Side-chain changes in a nanobody directed at a DUF309 domain-containing protein

The starting design is a 113-residue nanobody (VHH) that lies against a helical face of its target, a DUF309 domain-containing protein. All structures and outcomes here come from computation, and none from experiment.

Target sequence: MYSEAYIDYLVHFHGLRDYFECHEILEEHWKENPRGERKLHWVGLIQVAVGLYHHRRSNFIGADRMISNAIRIITTERNELEKLSIDVDQLLFDLSHEQNLINSKAPYAGFEIPINNNDLLEKCRERCTELGCIYGSFSDLSNDDLVHRHTRRDRTEVLEERKEQYRIRQQKRNG

Starting design: EVQLVESGGGVVQPGGSLRLSCVASRIDLGINIMAWYRQTPGNQRDWLATISSNGRTRYADSVKGRFTVSRDNAKNTVYLQMNSLRPEDTALYYCRDNTAGYWGQGTLVTVSS

The two are predicted to dock like this:
């Protein structure tokens, strides 16, 4: 069973390529537990998104730091990530390729987190359709708001929008 | 301190072959993803090849078919077999532990008549 936060993360990561929102979604979810009970694998997934955010902005130093940290966490938290239906060996191989691009100062290309559960993928695709996007679409580099979201948008507004979308989904599910 | 030490560089004729080695100390490479890069003066580093802990490989288009990455975990070593070398392969060659984030110091390869 997958949390709403994880599904929303996957949808923003693969549908909208909104890596800043990916960070906000999982950081809030991760903080729902007391500090002694917070699971590190969420931090690993947050850092993947933040690393891609920095790479897309040509911040190679920030991207390298985030992707390198993500690889360390994902390597040690393999079992928790497998519970999320992630092919961890493939994810680590793809992240290593992301490092290769960063270390060569190559342009951002993005990638998909390898999910090996069709029911989860179908749920994510349905959520993308509700949002008006396509799961697995390319980043729109001409969208300044998306690329620079952190510098242009108050976090409070984003949190309120996310909470409203959750309420709408709960109404549809219950209705 | 963790060290990655490349060796096997040298001078070869066009069409020749070299085998580079990257030996790790104070870190076990057995579960780590390893990569090879090269760099010429004044240019960005170019990624060449990657090998995963279970032997899966990926190559840059510029070297696909000519270069082969391999590993020997018992020797804590990664190799780059370079065949059909060309003058444009002249560079300083580095290994990197992509999992742990360590770079080697490099080994020089010169391809010239």
């Amino acid at each position: 069973m997958y949390s709403e936060a994880y599904i929303d993360y996957l949808v923003h990561f693969h549908g909208l390529r909104d890596y800043f929102e990916c960070h906000e979604i999982l950081e809030e979810h991760w903080k729902e537990n007391p500090r002694g009970e917070r699971k590190l694998h969420w931090v690993g997934l947050i850092q993947v998104a933040v690393g891609l955010y920095h790479h897309r902005r040509s911040n190679f130093i920030g991207a390298d730091r985030m992707i390198s940290n993500a690889i360390r966490i994902i390597t040690t938290e393999r079992n928790e990530l497998e519970k999320l239906s992630i092919d961890v060996d493939q994810l680590l191989f793809d992240l290593s390729h992301e490092q290769n691009l960063i270390n060569s100062k190559a342009p951002y290309a993005g990638f998909e987190i390898p999910i090996n559960n069709n029911d989860l993928l179908e749920k994510c695709r349905e959520r993308c359709t509700e949002l008006g996007c396509i799961y697995g679409s390319f980043s729109d580099l001409s969208n300044d708001d998306l690329v620079h979201r952190h510098t242009r948008r108050d976090r409070t507004e984003v949190l309120e929008e996310r909470k409203e979308q959750y309420r709408i989904r709960q109404q549809k599910r219950n209705g | 301190e963790v060290q990655l030490v490349e060796s096997g560089g040298g001078v070869v004729q066009p069409g020749g072959s070299l085998r580079l080695s990257c030996v790790a100390s104070r870190i076990d490479l057995g579960i780590n993803i390893m990569a090879w890069y090269r760099q010429t003066p004044g240019n960005q580093r170019d990624w060449l090849a990657t090998i995963s802990s279970n032997g899966r490989t990926r190559y840059a288009d510029s070297v696909k078919g000519r270069f082969t990455v391999s590993r020997d975990n018992a020797k804590n070593t990664v190799y780059l077999q370079m065949n059909s070398l060309r003058p444009e392969d002249t560079a300083l060659y580095y290994c990197r532990d992509n999992t742990a984030g360590y770079w080697g110091q490099g080994t020089l390869v010169t391809v010239s008549s």

Numbering is sequential along each chain and follows no antibody scheme. Binder I33, in CDR1, rests on target L92 and S96, while S52, R56 and R58 of CDR2 gather around target F93. In CDR3, binder R96 forms a salt bridge with target D64, and binder N98 hydrogen-bonds to target S96, Q99 and N100. The framework also takes part, with binder Y37 and W47 meeting target N100. Each mutant is made from, and compared with, the best design so far, called the reference.

Mutant 1. N98T replaces the CDR3 asparagine that bonds to target S96, Q99 and N100. The change is predicted to hurt binding severely. No reliable pose emerges, probably because a short, branched threonine cannot reproduce the amide's hydrogen bonds, on which the starting arrangement may depend.

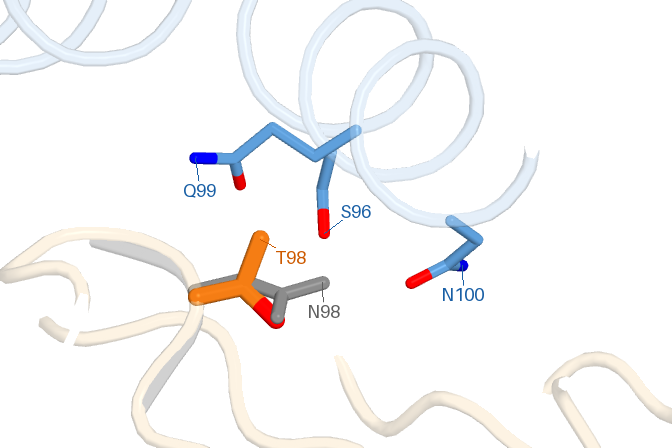
N98T on the reference pose beside target S96, Q99 and N100, with the old side chain gray, the new one orange and target residues blue. Throughout, dashed lines are the polar contacts of just the one model drawn; the text follows the consensus of the predictions, so the two can differ.

Mutant 2. N98Q lengthens the same side chain, and R56Y replaces a CDR2 arginine that bonds to target Q90 and lies against F93. With both in place, the modelled binder plausibly binds far worse, and its placement is uncertain. Glutamine may carry the amide too far out, but the loss of the arginine could equally be responsible.

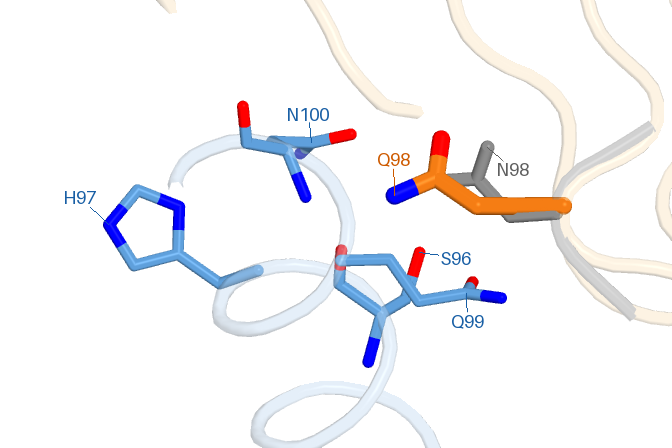
N98Q on the reference pose, with target S96, H97, Q99 and N100.

Mutant 3. N98G removes that side chain altogether, while R96H replaces the CDR3 arginine that engages target D64 and Q99. The pair seems to hurt predicted binding badly, leaving no dependable pose. Histidine is shorter than arginine and mostly uncharged, so two neighbouring polar anchors may be lost at once.

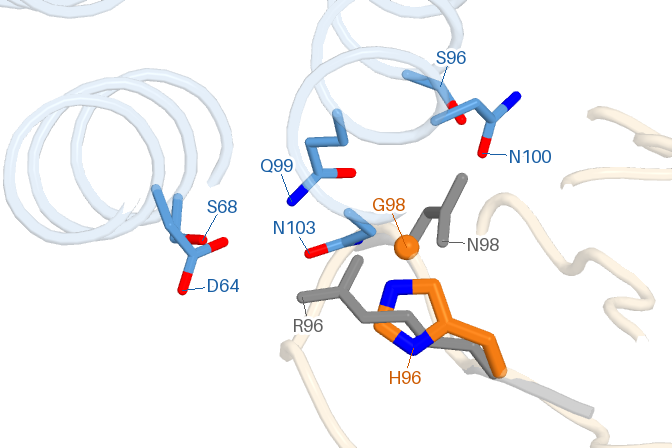
N98G and R96H on the reference pose, with target D64, S96, Q99 and N100.

Mutant 4. I33T alters the CDR1 contact with target L92 and S96, and R96Y replaces the partner of target D64. Following these changes, the binder is expected to bind much less tightly. It finds no convincing position. Threonine offers the target leucine less nonpolar surface and tyrosine cannot form a salt bridge, either of which might account for the result.

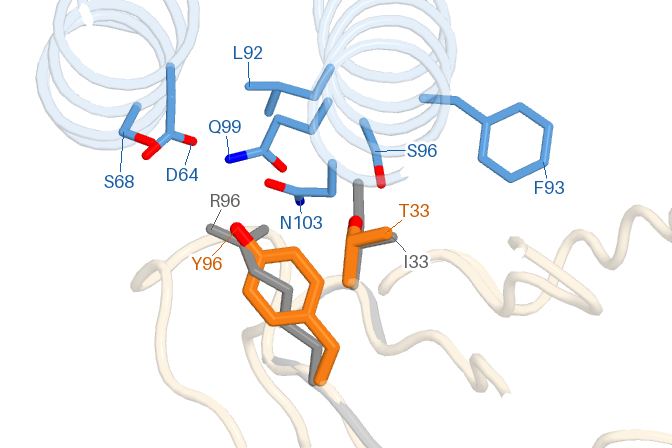
I33T and R96Y on the reference pose, with target D64, L92, S96 and Q99.

Mutant 5. L29I in CDR1 and G101Q in CDR3 alter two residues that have no steady contact with the target. The changes are predicted to help binding, and the mutant becomes the reference. Binder I29 still makes no lasting contact, but Q101 lies against target S68 and hydrogen-bonds to both its side chain and its backbone. This new foothold is the likelier source of the gain, though it is not tested alone. Binder N98 loses its backbone bond to target Q99.

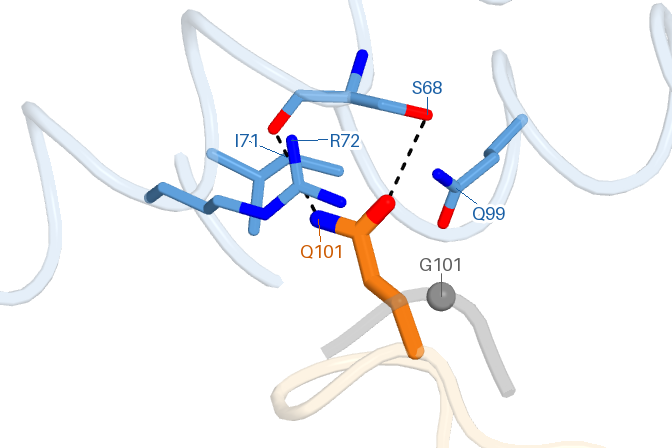
G101Q, with target S68, I71, R72 and Q99.

Mutant 6. Q101H replaces the glutamine on target S68, and T50Y replaces a CDR2 threonine bonded to target N100. With these in place, the binder plausibly binds far worse in the model, which gives no trustworthy pose. Tyrosine may crowd a site that fits threonine, or the histidine ring may miss the bonds made by the flexible glutamine.

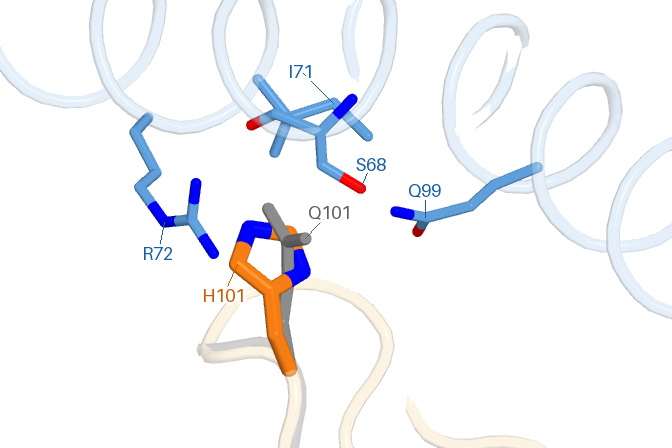
Q101H on the reference pose, with target S68, I71, R72 and Q99.

Mutant 7. I33L alters a residue now touching target L92, F93 and S96, S52T alters another contact with F93, and N54T alters a CDR2 residue without a steady partner. Together they seem to help predicted binding, and all three are carried forward. The pose shifts: binder L33 keeps only target L92, while both new threonines touch and hydrogen-bond to target D89. Binder R56 gains a salt bridge with target D87, and binder I31 and T50 settle on target T75 and F93, respectively. Framework Y37 loses target N103, and framework R45 loses its bond to target S104. Paired hydroxyls suit a carboxylate, so a firmer CDR2 grip probably outweighs these losses, although no single change can be credited.

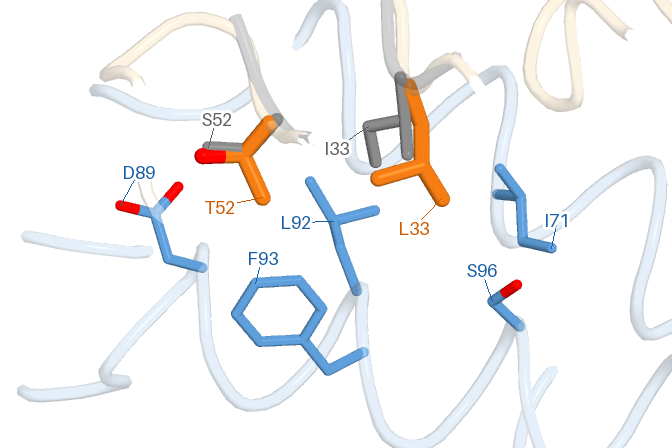
I33L and S52T, with the old binder laid onto the new pose, beside target D89, L92, F93 and S96.

Mutant 8. T52K and R56L replace two CDR2 residues that lie on target D89 and F93, the threonine bonding to D89 and the arginine pairing with D87 and D89. Following these changes, the binder is expected to bind far less tightly, and no pose is well defined. The positive charge in effect moves to position 52, where lysine may be too long, while leucine cannot pair with either aspartate.

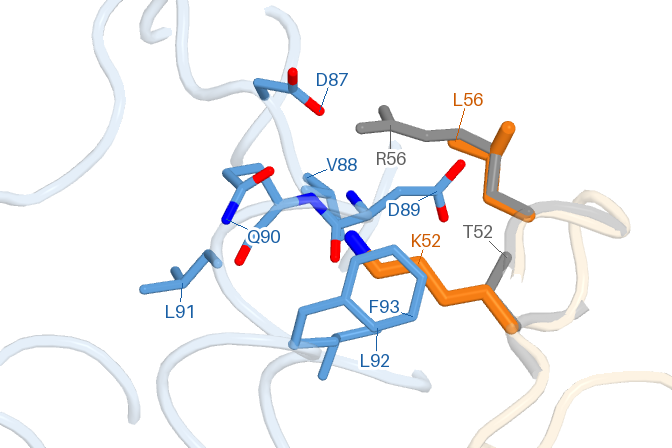
T52K and R56L on the reference pose, with target D87, D89 and F93.

Mutant 9. T57V alters a CDR2 residue that only grazes target F93, and R96N shortens the arginine that still bonds to target Q99. The changes are predicted to hurt binding greatly, and the pose becomes uncertain. Such modest contacts do not readily explain so large a loss; either residue may also support its own loop.

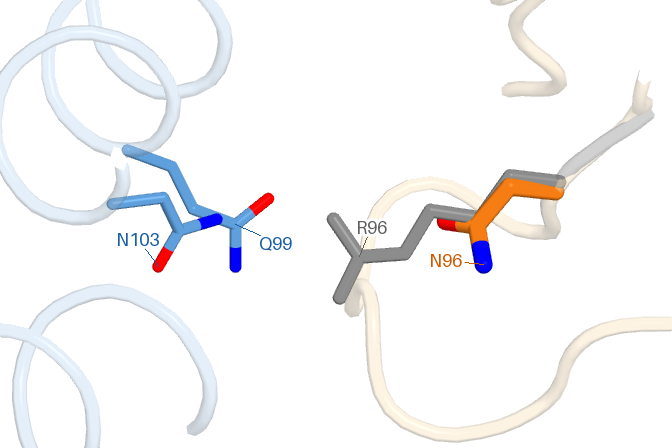
R96N on the reference pose, with target Q99 and N103.

Mutant 10. N32Y enlarges a CDR1 residue that brushes target T75, and R58I replaces a CDR2 arginine now bonded to target Q90 and resting on F93. With both in place, the modelled binder plausibly binds much worse and has no credible placement. Isoleucine lacks the arginine's reach and hydrogen-bond donors, though the bulk of the tyrosine may contribute too.

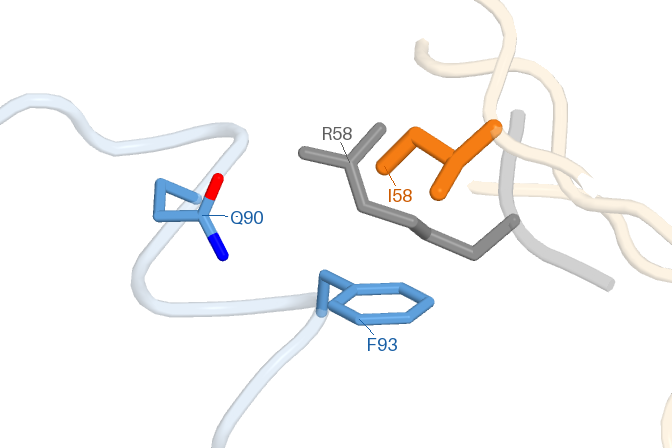
R58I, with target Q90 and F93.

Mutant 11. S53E replaces a CDR2 serine that hydrogen-bonds to target R78. The change seems to help predicted binding and joins the reference. The glutamate forms a salt bridge with the same arginine. Because it is the only change, the gain belongs to this position and probably reflects the added attraction of opposite charges.

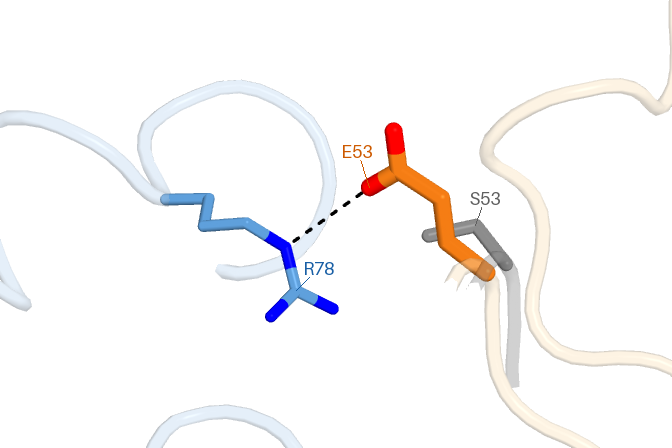
S53E, with target R78.

Mutant 12. In CDR3, N98L replaces the asparagine, by now bonded only to target S96, and A100Y enlarges an alanine with no steady contact. Following these changes, the binder is expected to bind more tightly, and both are kept. Binder Y100 lies against target R72, whereas binder L98 only skims target I71, S96 and Q99. Binder Q101 loses its hydrogen bond to target S68. An aromatic ring is a good partner for arginine and may supply the gain. The asparagine is probably dispensable now because most of its original bonds have already gone.

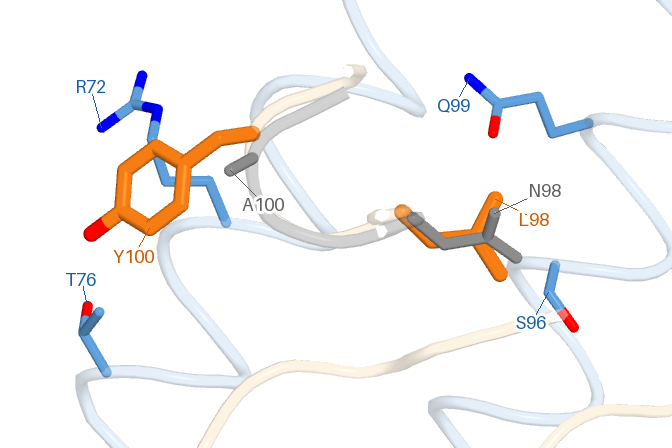
N98L and A100Y, with target R72, T76, S96 and Q99.

Mutant 13. T99R replaces a CDR3 threonine that touches target R72 and bonds to T75, and Q101I replaces the glutamine that now rests on target S68 and bonds to target Q99. The changes are predicted to hurt binding sharply, with no reliable pose. A new arginine may be crowded and repelled beside target R72, and isoleucine has no side-chain hydrogen bond to offer.

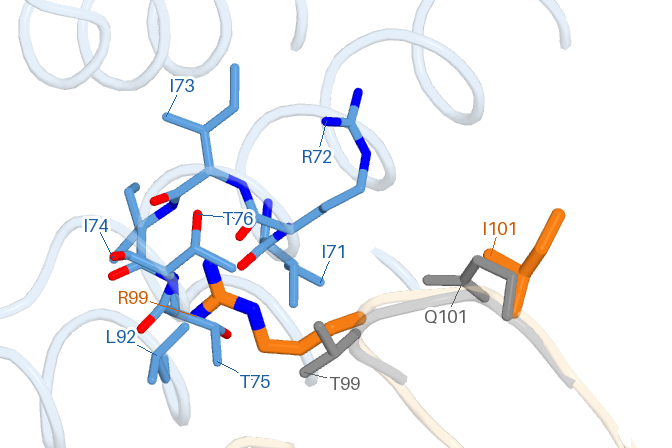
T99R and Q101I on the reference pose, with target I71, R72, T75 and T76.

Mutant 14. R56E reverses the charge of a residue that pairs with target D87 and lies on D89 and F93, while Y100W enlarges the ring on target R72. With these in place, the binder plausibly binds far worse in the model. It adopts a different pose, in which binder E56 pairs with target R72 and binder W100 lies among target F20, H23, V50 and Y53, bonding to H23. Repulsion from the two aspartates may dislodge CDR2, although the tryptophan's part cannot be separated.

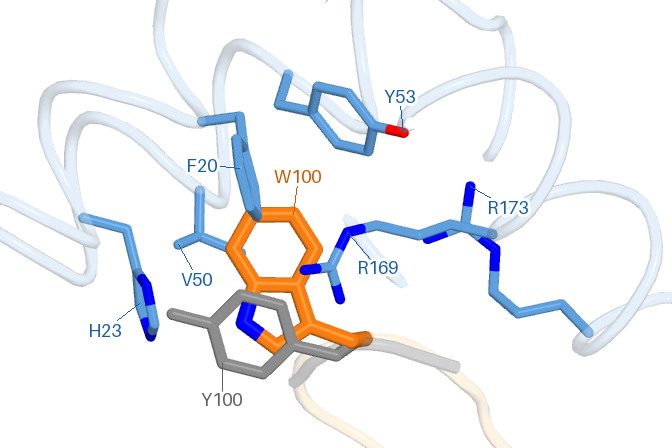
Y100W, with the old binder laid onto the new pose, beside target F20, H23, V50 and Y53.

Mutant 15. L33Y, T54Y and R58S replace, in turn, the contact with target L92, a hydrogen-bond partner of target D89, and the arginine on target Q90 and F93. The combination seems to hurt predicted binding heavily, and no dependable pose remains. The tyrosines may overfill sites suited to smaller residues, while serine probably falls short of the arginine's partners.

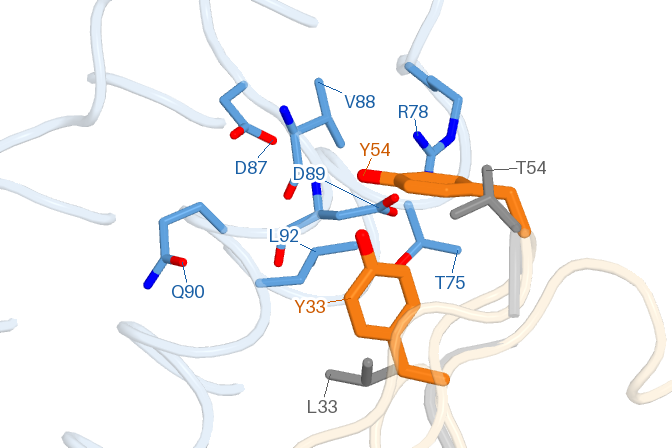
L33Y and T54Y on the reference pose, with target D87, D89, Q90 and L92.

The best design overall is mutant 12, which carries L29I, I33L, S52T, S53E, N54T, N98L, A100Y and G101Q. It is predicted to bind far better than the starting design, and its interface is modelled with confidence.

Final design: EVQLVESGGGVVQPGGSLRLSCVASRIDIGINLMAWYRQTPGNQRDWLATITETGRTRYADSVKGRFTVSRDNAKNTVYLQMNSLRPEDTALYYCRDLTYQYWGQGTLVTVSS

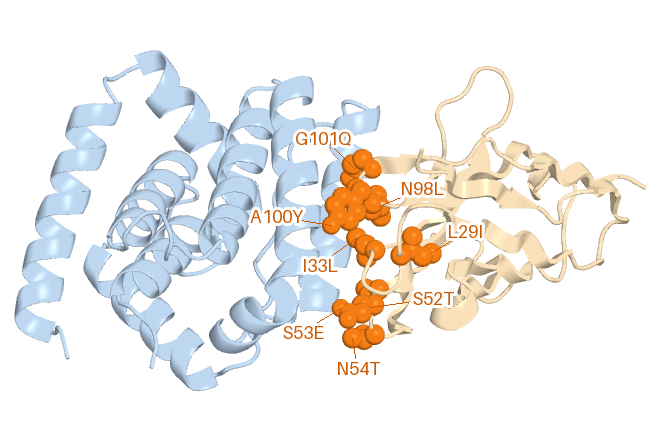
The whole final complex, with the target pale blue, the binder pale orange and side chains that differ from the start as orange spheres.

Against this target, the predictions favor a CDR2 matched to the local charges: threonines at binder positions 52 and 54 for target D89, arginine at 56 for D87, and glutamate at 53 for R78. Only the last preference is isolated by a single change. Nearby, target F93 is covered by binder T50, T52, R56 and R58, the last also bonding to target Q90. Aliphatic side chains suit CDR1, with binder I31 on target T75 and T76 and binder L33 on target L92. In CDR3, the favored set is threonine at 99 for target T75, tyrosine at 100 for target R72, and glutamine at 101 for target S68 and Q99, while framework Y37 holds target N100.

The predictions disfavor mutants that give up the binder's arginines at 56, 58 or 96, or that put much larger side chains at 33, 50, 52, 54 or 99, although each such change comes paired with others. Binder position 98 appears to depend on context: replacing its asparagine is disfavored while it holds several hydrogen bonds, yet leucine is accommodated once those have dwindled.